# Designing an antibody Fv against a HicB family protein

The target is a bacterial HicB family protein.

Target sequence: MTYKGYTGRVEFDDEAMTFHGEVIGIRDVVTFQGKTVNELEKAFHDSVDDYLDMCKSRGEEPEKPFSGSSW

Starting Fv: VH: QVQLVQSGGEVKKPGASVKVSCKASGYISDKDIISWVRQAPGQGLEWMGWIVMGFGVTNYEQKFQGRVTMTTDTSTGTAYMELRSLTSDDTAVYYCARVLKDEELDADHIAMDVWGQGTTVTVSS VL: DIQLTQSPDSLAVSLGERATINCKSSQSLLDSDLNENALAWYQQKPGQPPKLLIYWASRRASGVPDRFSGSGSGTDFTLTISSLQAEDVAVYYCQQSLNMTYTFGGGTKVDIK

Backbone model:
């Protein structure tokens, strides 16, 4: 799953019954979670948007993820 | 209107692996969930696990942990199930199915509303 | 783990008569957050995949005839075929989906008497 060029990697915690995700390909730790696939997708998008906003507010260039080549 | 079309039947020897494909004909979303269920000859239904199409995140039934790998190719709308270290106990029809969601309750994992035609895997010496 | 016990194992019913199939769960299937019972019913004819009949214990899936109804809550559930037709000869399975995993009952074979 991708959003604005960023990729999320997700695992399911079957004890908490929660999806846990991480934006990959960047040095910063950007995580997200949700209990449904709809909540997970929204959390992924929001986490990427928050990361970009944080970079802008700090005067930092956001890291570009891996290129669009097939992985 | 979605249909799930599975790959053809296979005959395998003990110790081999099998990879079954499940291609959606029609629309399938990155948020759709594909479940895999098998049925041994003359037996009931046995759930193996599910995968979310777009995220590729899985949950496997404990019995299959370590032997099963489920993957997706979202560009083709295809799900895959690979079962390793086959024994004669793995002889079965393998089904893929789309998981029904309740959009009003935002609930996943209710039931399986669209089923593939099944793939017969026979494990024999 | 949640276990589902179906009864009877097989059932013979005259055409046009009522068929009743029971499913008992080892624990409550009520999802308290959703206030729904996480139980579904399937029909399977020989050589065919299962077909969804009922979900949330009592809701008919699209295209399922009115003669199929589901009832029950908690641990005890029933599938009723109000007037058995020839095409209803099949094996019927209940299924739980609590905790985002699935368990099927052992099946009930329905035949014409």
């Amino acid at each position: 799953m991708t959003y604005k060029g960023y990729t999320g990697r997700v695992e399911f915690d079957d004890e908490a019954m929660t999806f846990h995700g991480e934006v990959i390909g960047i040095r910063d730790v950007v995580t997200f979670q949700g209990k449904t696939v709809n909540e997970l997708e929204k959390a992924f998008h929001d986490s990427v948007d928050d990361y970009l906003d944080m970079c802008k507010s700090r005067g930092e260039e956001p890291e570009k993820p891996f290129s669009g080549s097939s992985w | 209107q979605v249909q799930l079309v599975q790959s053809g039947g296979e005959v395998k020897k003990p110790g081999a692996s099998v990879k079954v494909s499940c291609k959606a004909s029609g629309y399938i979303s990155d948020k759709d969930i594909i479940s895999w269920v098998r049925q041994a000859p003359g037996q009931g239904l046995e759930w193996m696990g599910w995968i979310v199409m777009g995220f590729g995140v899985t949950n496997y039934e404990q019995k299959f942990q370590g032997r099963v790998t489920m993957t997706t190719d979202t560009s083709t709308g295809t799900a895959y199930m690979e079962l390793r270290s086959l024994t004669s106990d793995d002889t079965a029809v393998y089904y893929c199915a789309r998981v029904l969601k309740d959009e009003e309750l935002d609930a996943d994992h209710i039931a399986m509303d669209v089923w593939g035609q099944g793939t017969t895997v026979t494990v024999s010496s | 783990d949640i276990q589902l016990t179906q009864s009877p194992d097989s059932l013979a019913v005259s055409l046009g008569e009522r068929a009743t199939i029971n499913c008992k769960s080892s624990q409550s299937l009520l999802d308290s957050d959703l206030n729904e019972n996480a139980l579904a019913w399937y029909q399977q004819k020989p050589g065919q995949p299962p077909k969804l009949l009922i979900y949330w214990a009592s809701r008919r899936a699209s295209g399922v005839p009115d003669r199929f109804s589901g009832s029950g809550s908690g641990t005890d559930f029933t599938l009723t075929i109000s007037s058995l037709q020839a095409e209803d000869v099949a094996v019927y399975y209940c299924q739980q989906s609590l905790n985002m995993t699935y368990t099927f009952g052992g099946g009930t074979k329905v035949d014409i008497k």

Every structure and binding outcome described here is predicted by computation, and none has been measured.

## CDR-H3 and the heavy-chain contacts around Met1 and Asn38

Step 1 makes H:His109→Met in CDR-H3, where the histidine has no lasting contact with the target. (H: and L: mark the binder's heavy and light chains, target residues have no prefix, and each chain is numbered sequentially.) The substitution is predicted to be helpful, and this design becomes the parent, the best so far, on which the next step builds. The methionine also stays clear of the target, but H:Glu103 gains a hydrogen bond to Asn38, which suggests an indirect effect on the loop's shape.

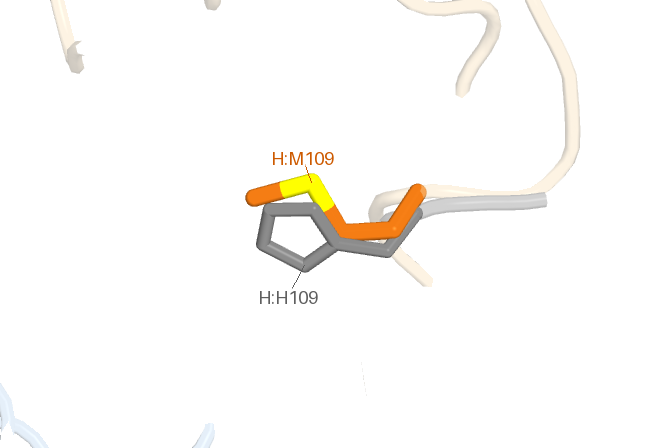
H:His109→Met, with the old side chain gray and the new one orange; target residues, blue in close-ups, are too distant to appear here. Each close-up shows one of several predicted models, with close polar atoms joined by dashes; the description keeps to bonds found in a majority of the models.

Step 2 tries H:Gly54→Met + H:Asp106→Tyr. The glycine, in CDR-H2, shares a backbone hydrogen bond with Met1, while the aspartate, in CDR-H3, hydrogen-bonds to Thr36 and Asn38. The pair is predicted to destabilize the complex severely. H:Met54 lies against Met1 and Glu41 without the backbone bond, H:Tyr106 only grazes Thr36, and H:Asp30 loses its contact with Met1. Added bulk seems a poor exchange for the hydrogen bonds, though either site could be responsible.

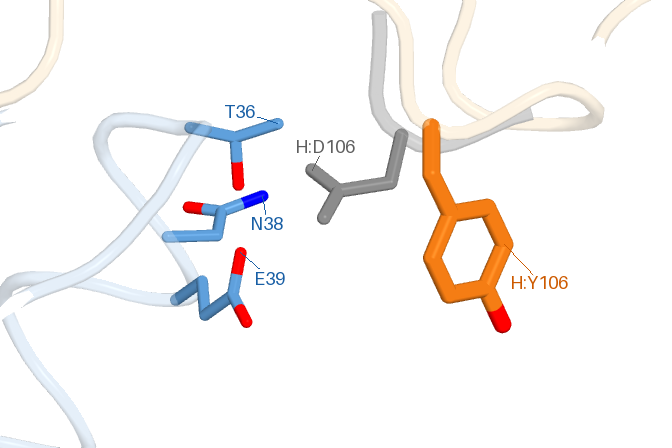
H:Asp106→Tyr beside target residues Thr36, Asn38 and Glu39.

Step 3 changes the same hydrogen-bonding aspartate alone, with H:Asp106→Pro. This design is expected to be a weaker binder than the parent. Proline merely brushes Thr36, and the contacts of H:Glu103 with Asn38 and H:Asp30 with Met1 disappear. Its side chain cannot accept hydrogen bonds, and its ring may also constrain the loop.

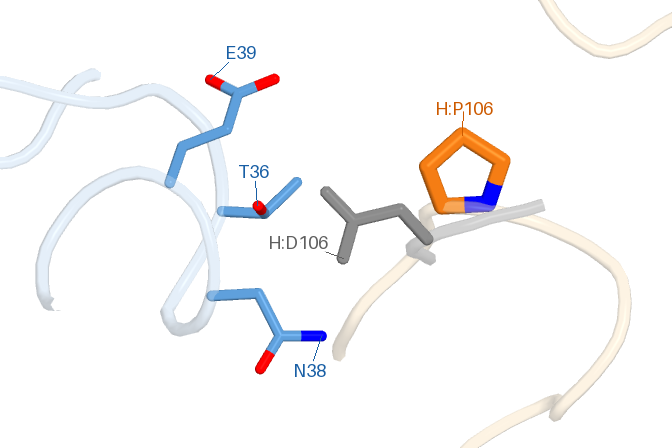
H:Asp106→Pro with Thr36, Asn38 and Glu39 of the target.

Step 4 combines H:Lys31→Gly + H:Phe55→Leu. The CDR-H1 lysine rests on Val37, hydrogen-bonds to Asn38 and forms a salt bridge with Glu41. The CDR-H2 phenylalanine sits among Met1, Val10, Leu40, Glu41 and Phe44. Together the substitutions are predicted to be very harmful. H:Gly31 hardly reaches Val37, H:Leu55 retains only Met1, and H:Asp30, H:Ile33 and H:Gly54 lose contacts too. Shrinking both side chains probably leaves this largely hydrophobic surface poorly covered.

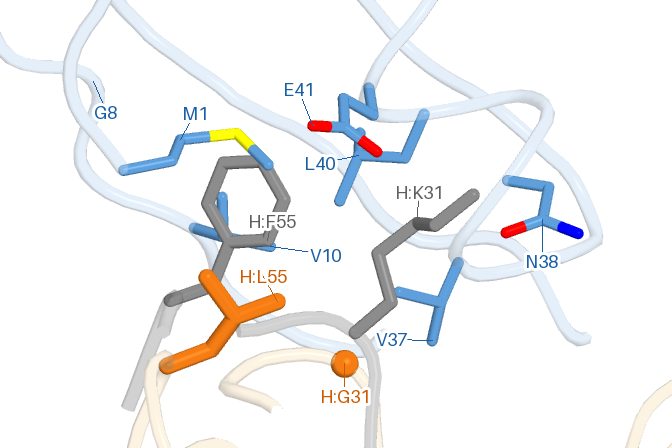
H:Lys31→Gly + H:Phe55→Leu near target residues Met1, Val10, Val37, Asn38, Leu40 and Glu41.

In step 5, H:Gly54→Leu + H:Asn59→Leu replaces the glycine bonded to Met1 and a CDR-H2 asparagine that touches Phe12. A much weaker binder is expected. The leucines meet those same partners, but the backbone bond is gone. H:Asp30 also leaves Met1, H:Phe55 leaves Phe44, and H:Asp106 loses its bond to Asn38. Such scattered losses suggest that the binder shifts to accommodate the new side chains.

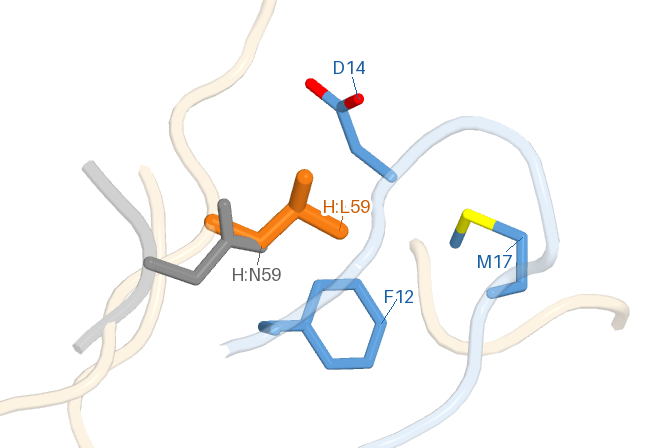
H:Asn59→Leu with the target's Phe12, Asp14 and Met17.

Step 6 is H:Gly54→Asn alone, again at the backbone link to Met1. It is predicted to destabilize the complex. Asparagine touches Met1 without that link, and H:Asp30 trades its Met1 contact for a place near the like-charged Glu41. Polar and nonpolar replacements alike lose the bond, so glycine's small size or backbone freedom may be what suits this position.

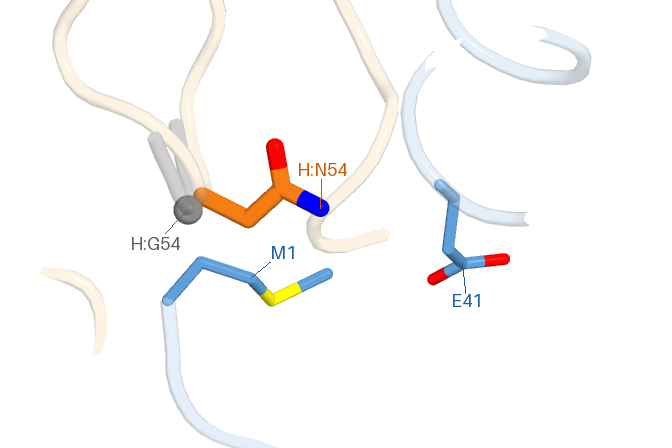
H:Gly54→Asn beside target residues Met1 and Glu41.

Step 7 makes H:Asp106→Asn. Besides bonding to Thr36 and Asn38, the aspartate lies close to Glu39, another negative charge. The substitution is predicted to be harmful. Asparagine makes only glancing contact with these residues, and the hydrogen bonds are lost. The carboxylate's bonds apparently outweigh any repulsion from Glu39, so a nearby like charge is not always worth removing.

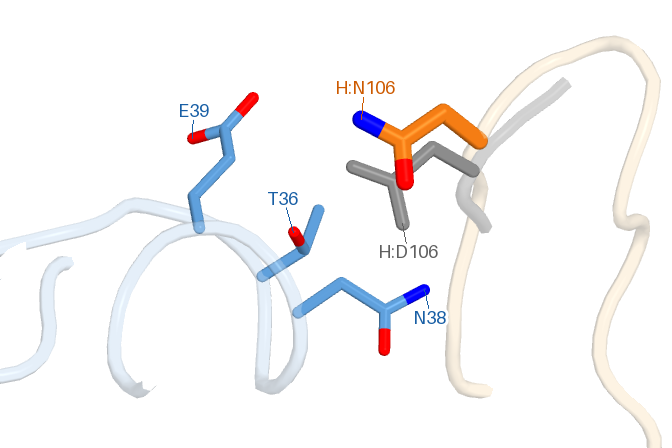
H:Asp106→Asn with the target's Thr36, Asn38 and Glu39.

## The CDR1 loops and the surface around Val37

Step 8 introduces H:Lys31→Leu + H:Ile33→Phe. Both old residues touch Val37, and the lysine also has its polar links to Asn38 and Glu41. The pair is predicted to stabilize the complex and is carried forward in the new parent. Leucine gives up the polar links but stays against Val37 and Glu41. Phenylalanine spans Val37 and Phe19, while H:Val52 loses touch with Phe19. Better hydrophobic coverage plausibly repays the lost salt bridge, although neither substitution can be credited alone.

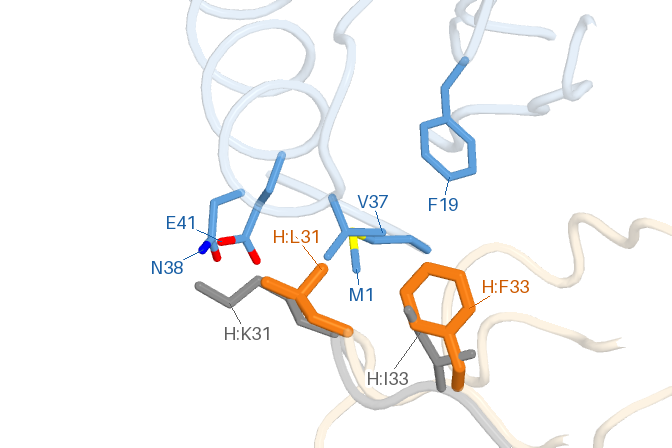
H:Lys31→Leu + H:Ile33→Phe with target residues Met1, Phe19, Val37, Asn38 and Glu41.

Step 9, L:Glu36→Lys, reverses the charge of a CDR-L1 residue that has no regular partner on the target. It is predicted to be harmless but brings no clear gain, so the parent stays. The lysine finds no partner either, and is probably too remote for its charge to matter.

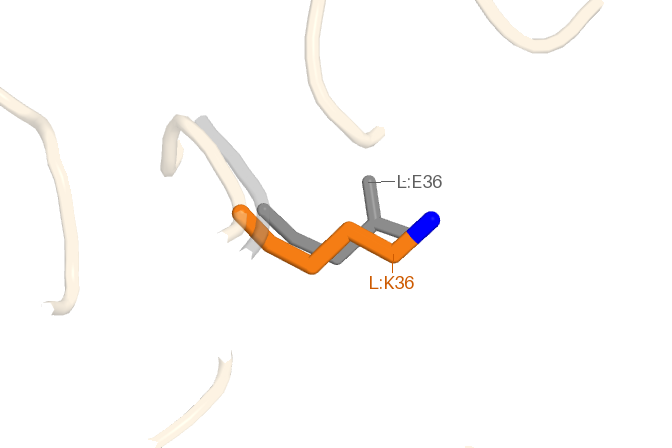
L:Glu36→Lys, with no target residue near enough to be drawn.

Step 10 applies H:Leu31→Lys + H:Asp108→Glu. The leucine touches Val37 and Glu41, while the CDR-H3 aspartate lies against Thr36 and Val37 and bonds to the Val37 backbone. The result is expected to be a weaker binder. Lysine recovers its salt bridge and hydrogen bond, and glutamate keeps the aspartate's contacts. However, H:Asp30 and H:Gly54 lose their links to Met1, and H:Phe55 exchanges Val10 for Val37. The longer side chains may displace neighboring loops, at a cost the salt bridge does not cover.

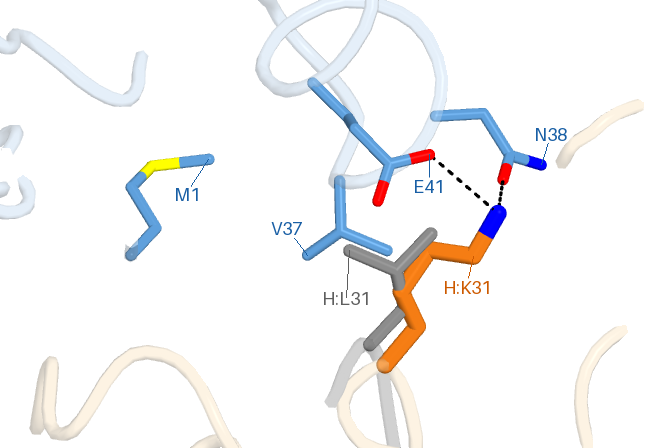
H:Leu31→Lys beside Met1, Val37, Asn38 and Glu41 of the target.

## CDR-H2 and the target's strands

Step 11 pairs H:Val57→Met + L:Asn99→Trp. The CDR-H2 valine lies across Val10, Glu11, Phe12 and Phe19, and the CDR-L3 asparagine touches Met17. This combination is predicted to destabilize the complex greatly. Methionine reaches Leu40 but leaves Phe12, and tryptophan finds nothing beyond Met17. H:Leu31 parts from Glu41, and H:Asp30 and H:Gly54 lose their Met1 links. One or both larger residues probably disturb how the binder is seated.

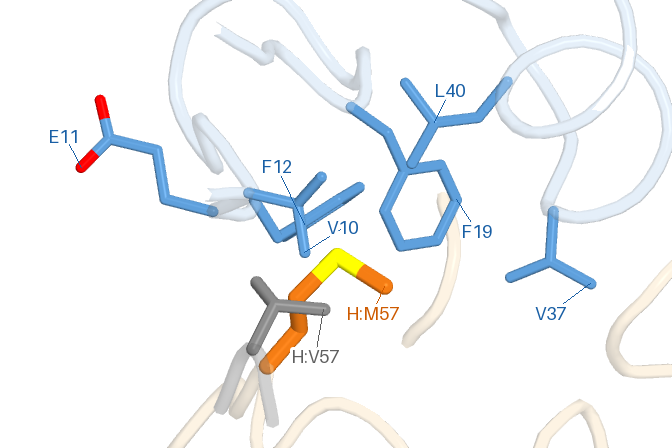
H:Val57→Met among target residues Val10, Glu11, Phe12, Phe19, Val37 and Leu40.

Step 12 makes H:Phe55→Trp + H:Val99→Gly. In this parent the phenylalanine touches Met1, Val10, Leu40 and Phe44, while the CDR-H3 valine has no persistent target contact. The design is expected to be a stronger binder and becomes the parent. Tryptophan keeps those partners and adds Gly8 and Phe32, although H:Gly54 loses its backbone bond and H:Asp108 its packing against Val37. The larger ring likely fills the hydrophobic patch more completely. H:Gly99 remains away from the target, but could contribute indirectly.

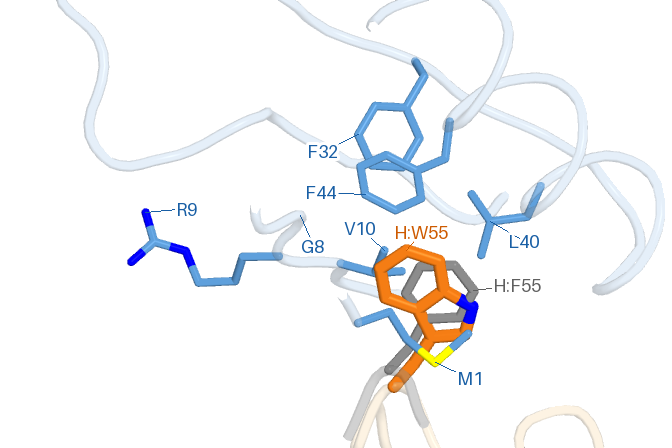
H:Phe55→Trp with the target's Met1, Gly8, Val10, Phe32, Leu40 and Phe44.

Step 13 tries H:Gly54→Ala + H:Trp55→Leu. The glycine now only skims Met1, and the tryptophan covers the patch just described. The pair is predicted to be harmful. Alanine makes no lasting contact and leucine keeps only Met1, while H:Asp30 leaves Met1 and L:Met100 leaves Met17. As in step 4, leucine appears too small for this site, though it is never tested alone.

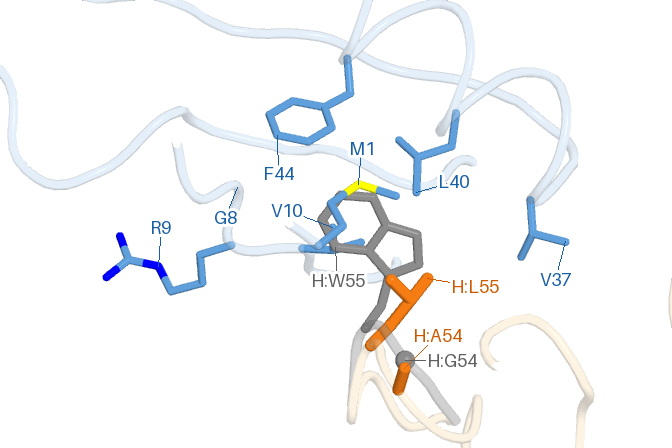
H:Gly54→Ala + H:Trp55→Leu near target residues Met1, Gly8, Val10, Leu40 and Phe44.

## The helix face and the region around Phe12

Step 14 is H:Leu31→Tyr + H:Asn59→Met, replacing the leucine against Val37 and Glu41 and the asparagine against Phe12. It is predicted to be strongly harmful. Both sites keep their partners, tyrosine adds a hydrogen bond to Glu41, and methionine reaches Asp14. Elsewhere, H:Trp55 trades Gly8 for Phe19 and Val37, H:Asp108 regains its packing with Val37, H:Val52 loses Val37, and H:Asp30 loses Met1. These mixed changes do not readily explain so large a setback.

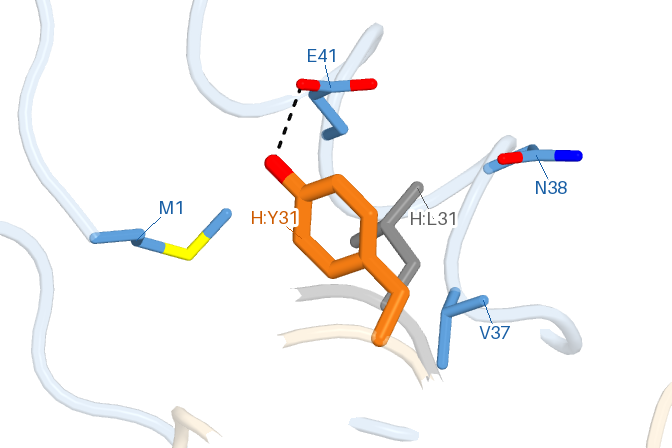
H:Leu31→Tyr with Met1, Val37, Asn38 and Glu41 of the target.

In step 15, H:Thr58→Ser + H:Asp106→Gly changes a CDR-H2 threonine that just brushes Phe12 and the aspartate bonded to Thr36 and Asn38. The complex is predicted to be markedly destabilized. Serine has no regular contact, glycine scarcely meets Thr36, H:Asp30 leaves Met1, and H:Trp55 exchanges Gly8 and Phe32 for Val37. Given steps 3 and 7, the missing aspartate bonds are a likely cause.

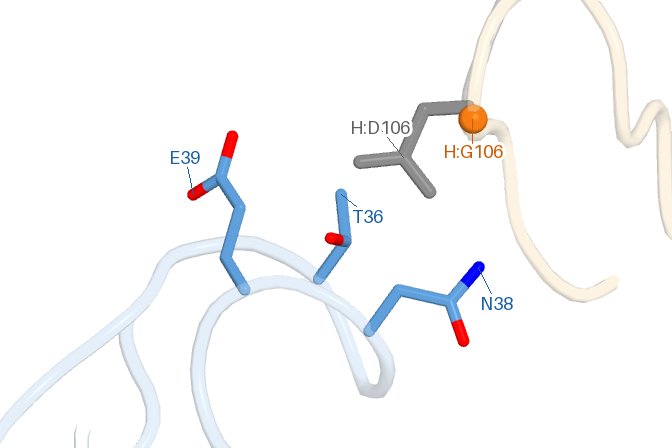
H:Asp106→Gly beside target residues Thr36, Asn38 and Glu39.

Step 16 combines H:Leu31→Tyr + H:Val52→Ala, at CDR-H1 and CDR-H2 positions that both touch Val37. This design is expected to be a far weaker binder. Tyrosine again bonds to Glu41, but alanine falls short of the target, H:Asp30 leaves Met1, and L:Met100 leaves Met17. A gap beside Val37, an awkwardly bulky tyrosine or both could account for the result.

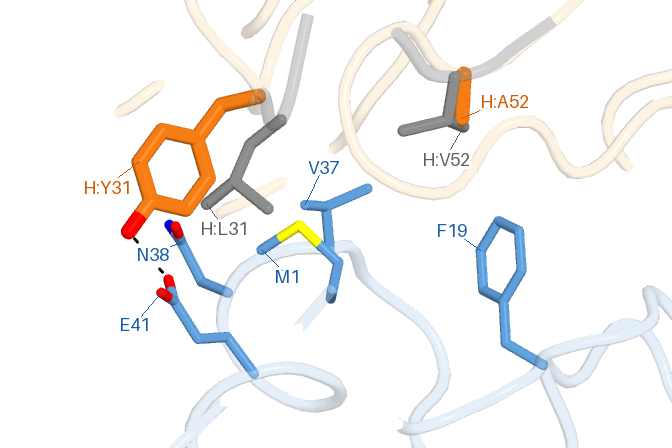
H:Leu31→Tyr + H:Val52→Ala with the target's Met1, Phe19, Val37, Asn38 and Glu41.

Step 17 makes H:Phe33→Gln + H:Val57→Pro. The phenylalanine bridges Phe19 and Val37, and the valine covers Val10, Glu11, Phe12 and Phe19. The substitutions are predicted to destabilize the complex sharply. Glutamine keeps only a faint contact with Val37, and proline loses Phe12. A polar amide probably matches this nonpolar surface poorly, and proline may also strain CDR-H2.

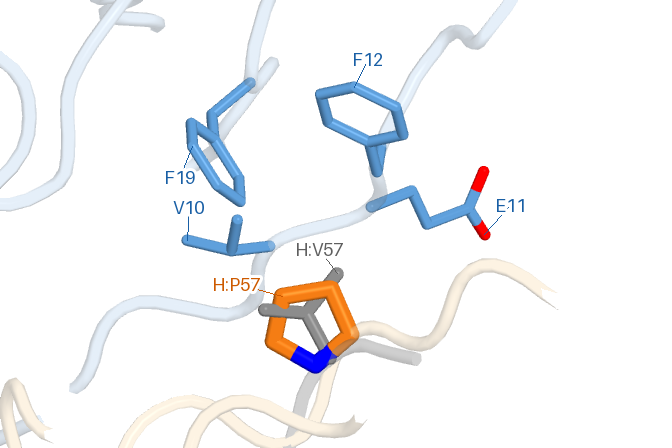
H:Val57→Pro near target residues Val10, Glu11, Phe12 and Phe19.

## The interface as a whole

The best design is the parent from step 12, carrying H:Lys31→Leu + H:Ile33→Phe + H:Phe55→Trp + H:Val99→Gly + H:His109→Met. It is expected to be a much stronger binder than the starting Fv, and its interface is predicted with confidence.

Final Fv: VH: QVQLVQSGGEVKKPGASVKVSCKASGYISDLDFISWVRQAPGQGLEWMGWIVMGWGVTNYEQKFQGRVTMTTDTSTGTAYMELRSLTSDDTAVYYCARGLKDEELDADMIAMDVWGQGTTVTVSS VL: DIQLTQSPDSLAVSLGERATINCKSSQSLLDSDLNENALAWYQQKPGQPPKLLIYWASRRASGVPDRFSGSGSGTDFTLTISSLQAEDVAVYYCQQSLNMTYTFGGGTKVDIK

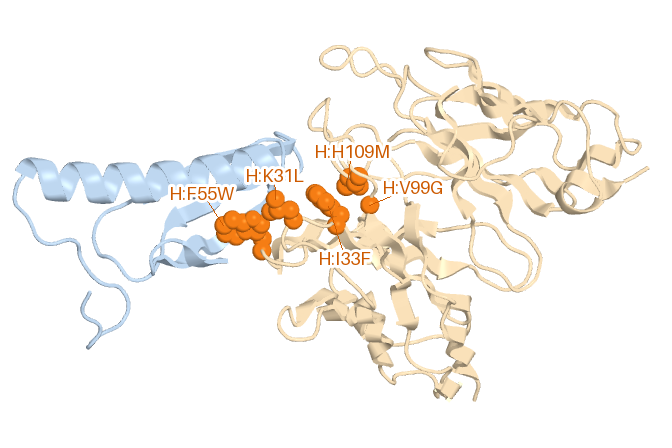
The whole final complex, with the target pale blue, the binder pale orange and side chains that differ from the start as orange spheres.

The predictions favor a hydrophobic center built mainly by the heavy chain. A large aromatic, H:Trp55, suits the patch formed by Met1, Gly8, Val10, Phe32, Leu40 and Phe44. Nonpolar H:Leu31, H:Phe33 and H:Val52 surround Val37, and compact H:Val57 lies across the strands. H:Trp50 and L:Met100, neither of them varied, cover Phe12 and Phe19, flanked by H:Asn59 on Phe12 and L:Asn99 on Met17.

At the polar edge, the predictions favor short carboxylates: H:Asp106 for Thr36 and Asn38, despite nearby Glu39, and more tentatively H:Asp108 for the Val37 backbone. They also favor H:Gly54, even though its backbone bond is absent from the best design, and H:Met109, which seems to act indirectly.

Single substitutions argue most directly against replacing H:Asp106 or H:Gly54. Paired substitutions suggest also avoiding smaller side chains at H:Trp55 or H:Val52, a polar one at H:Phe33, tyrosine at H:Leu31, and methionine or proline at H:Val57. In these predictions, an added hydrogen bond or salt bridge to Glu41 is not enough to improve a design when the surrounding packing is disturbed.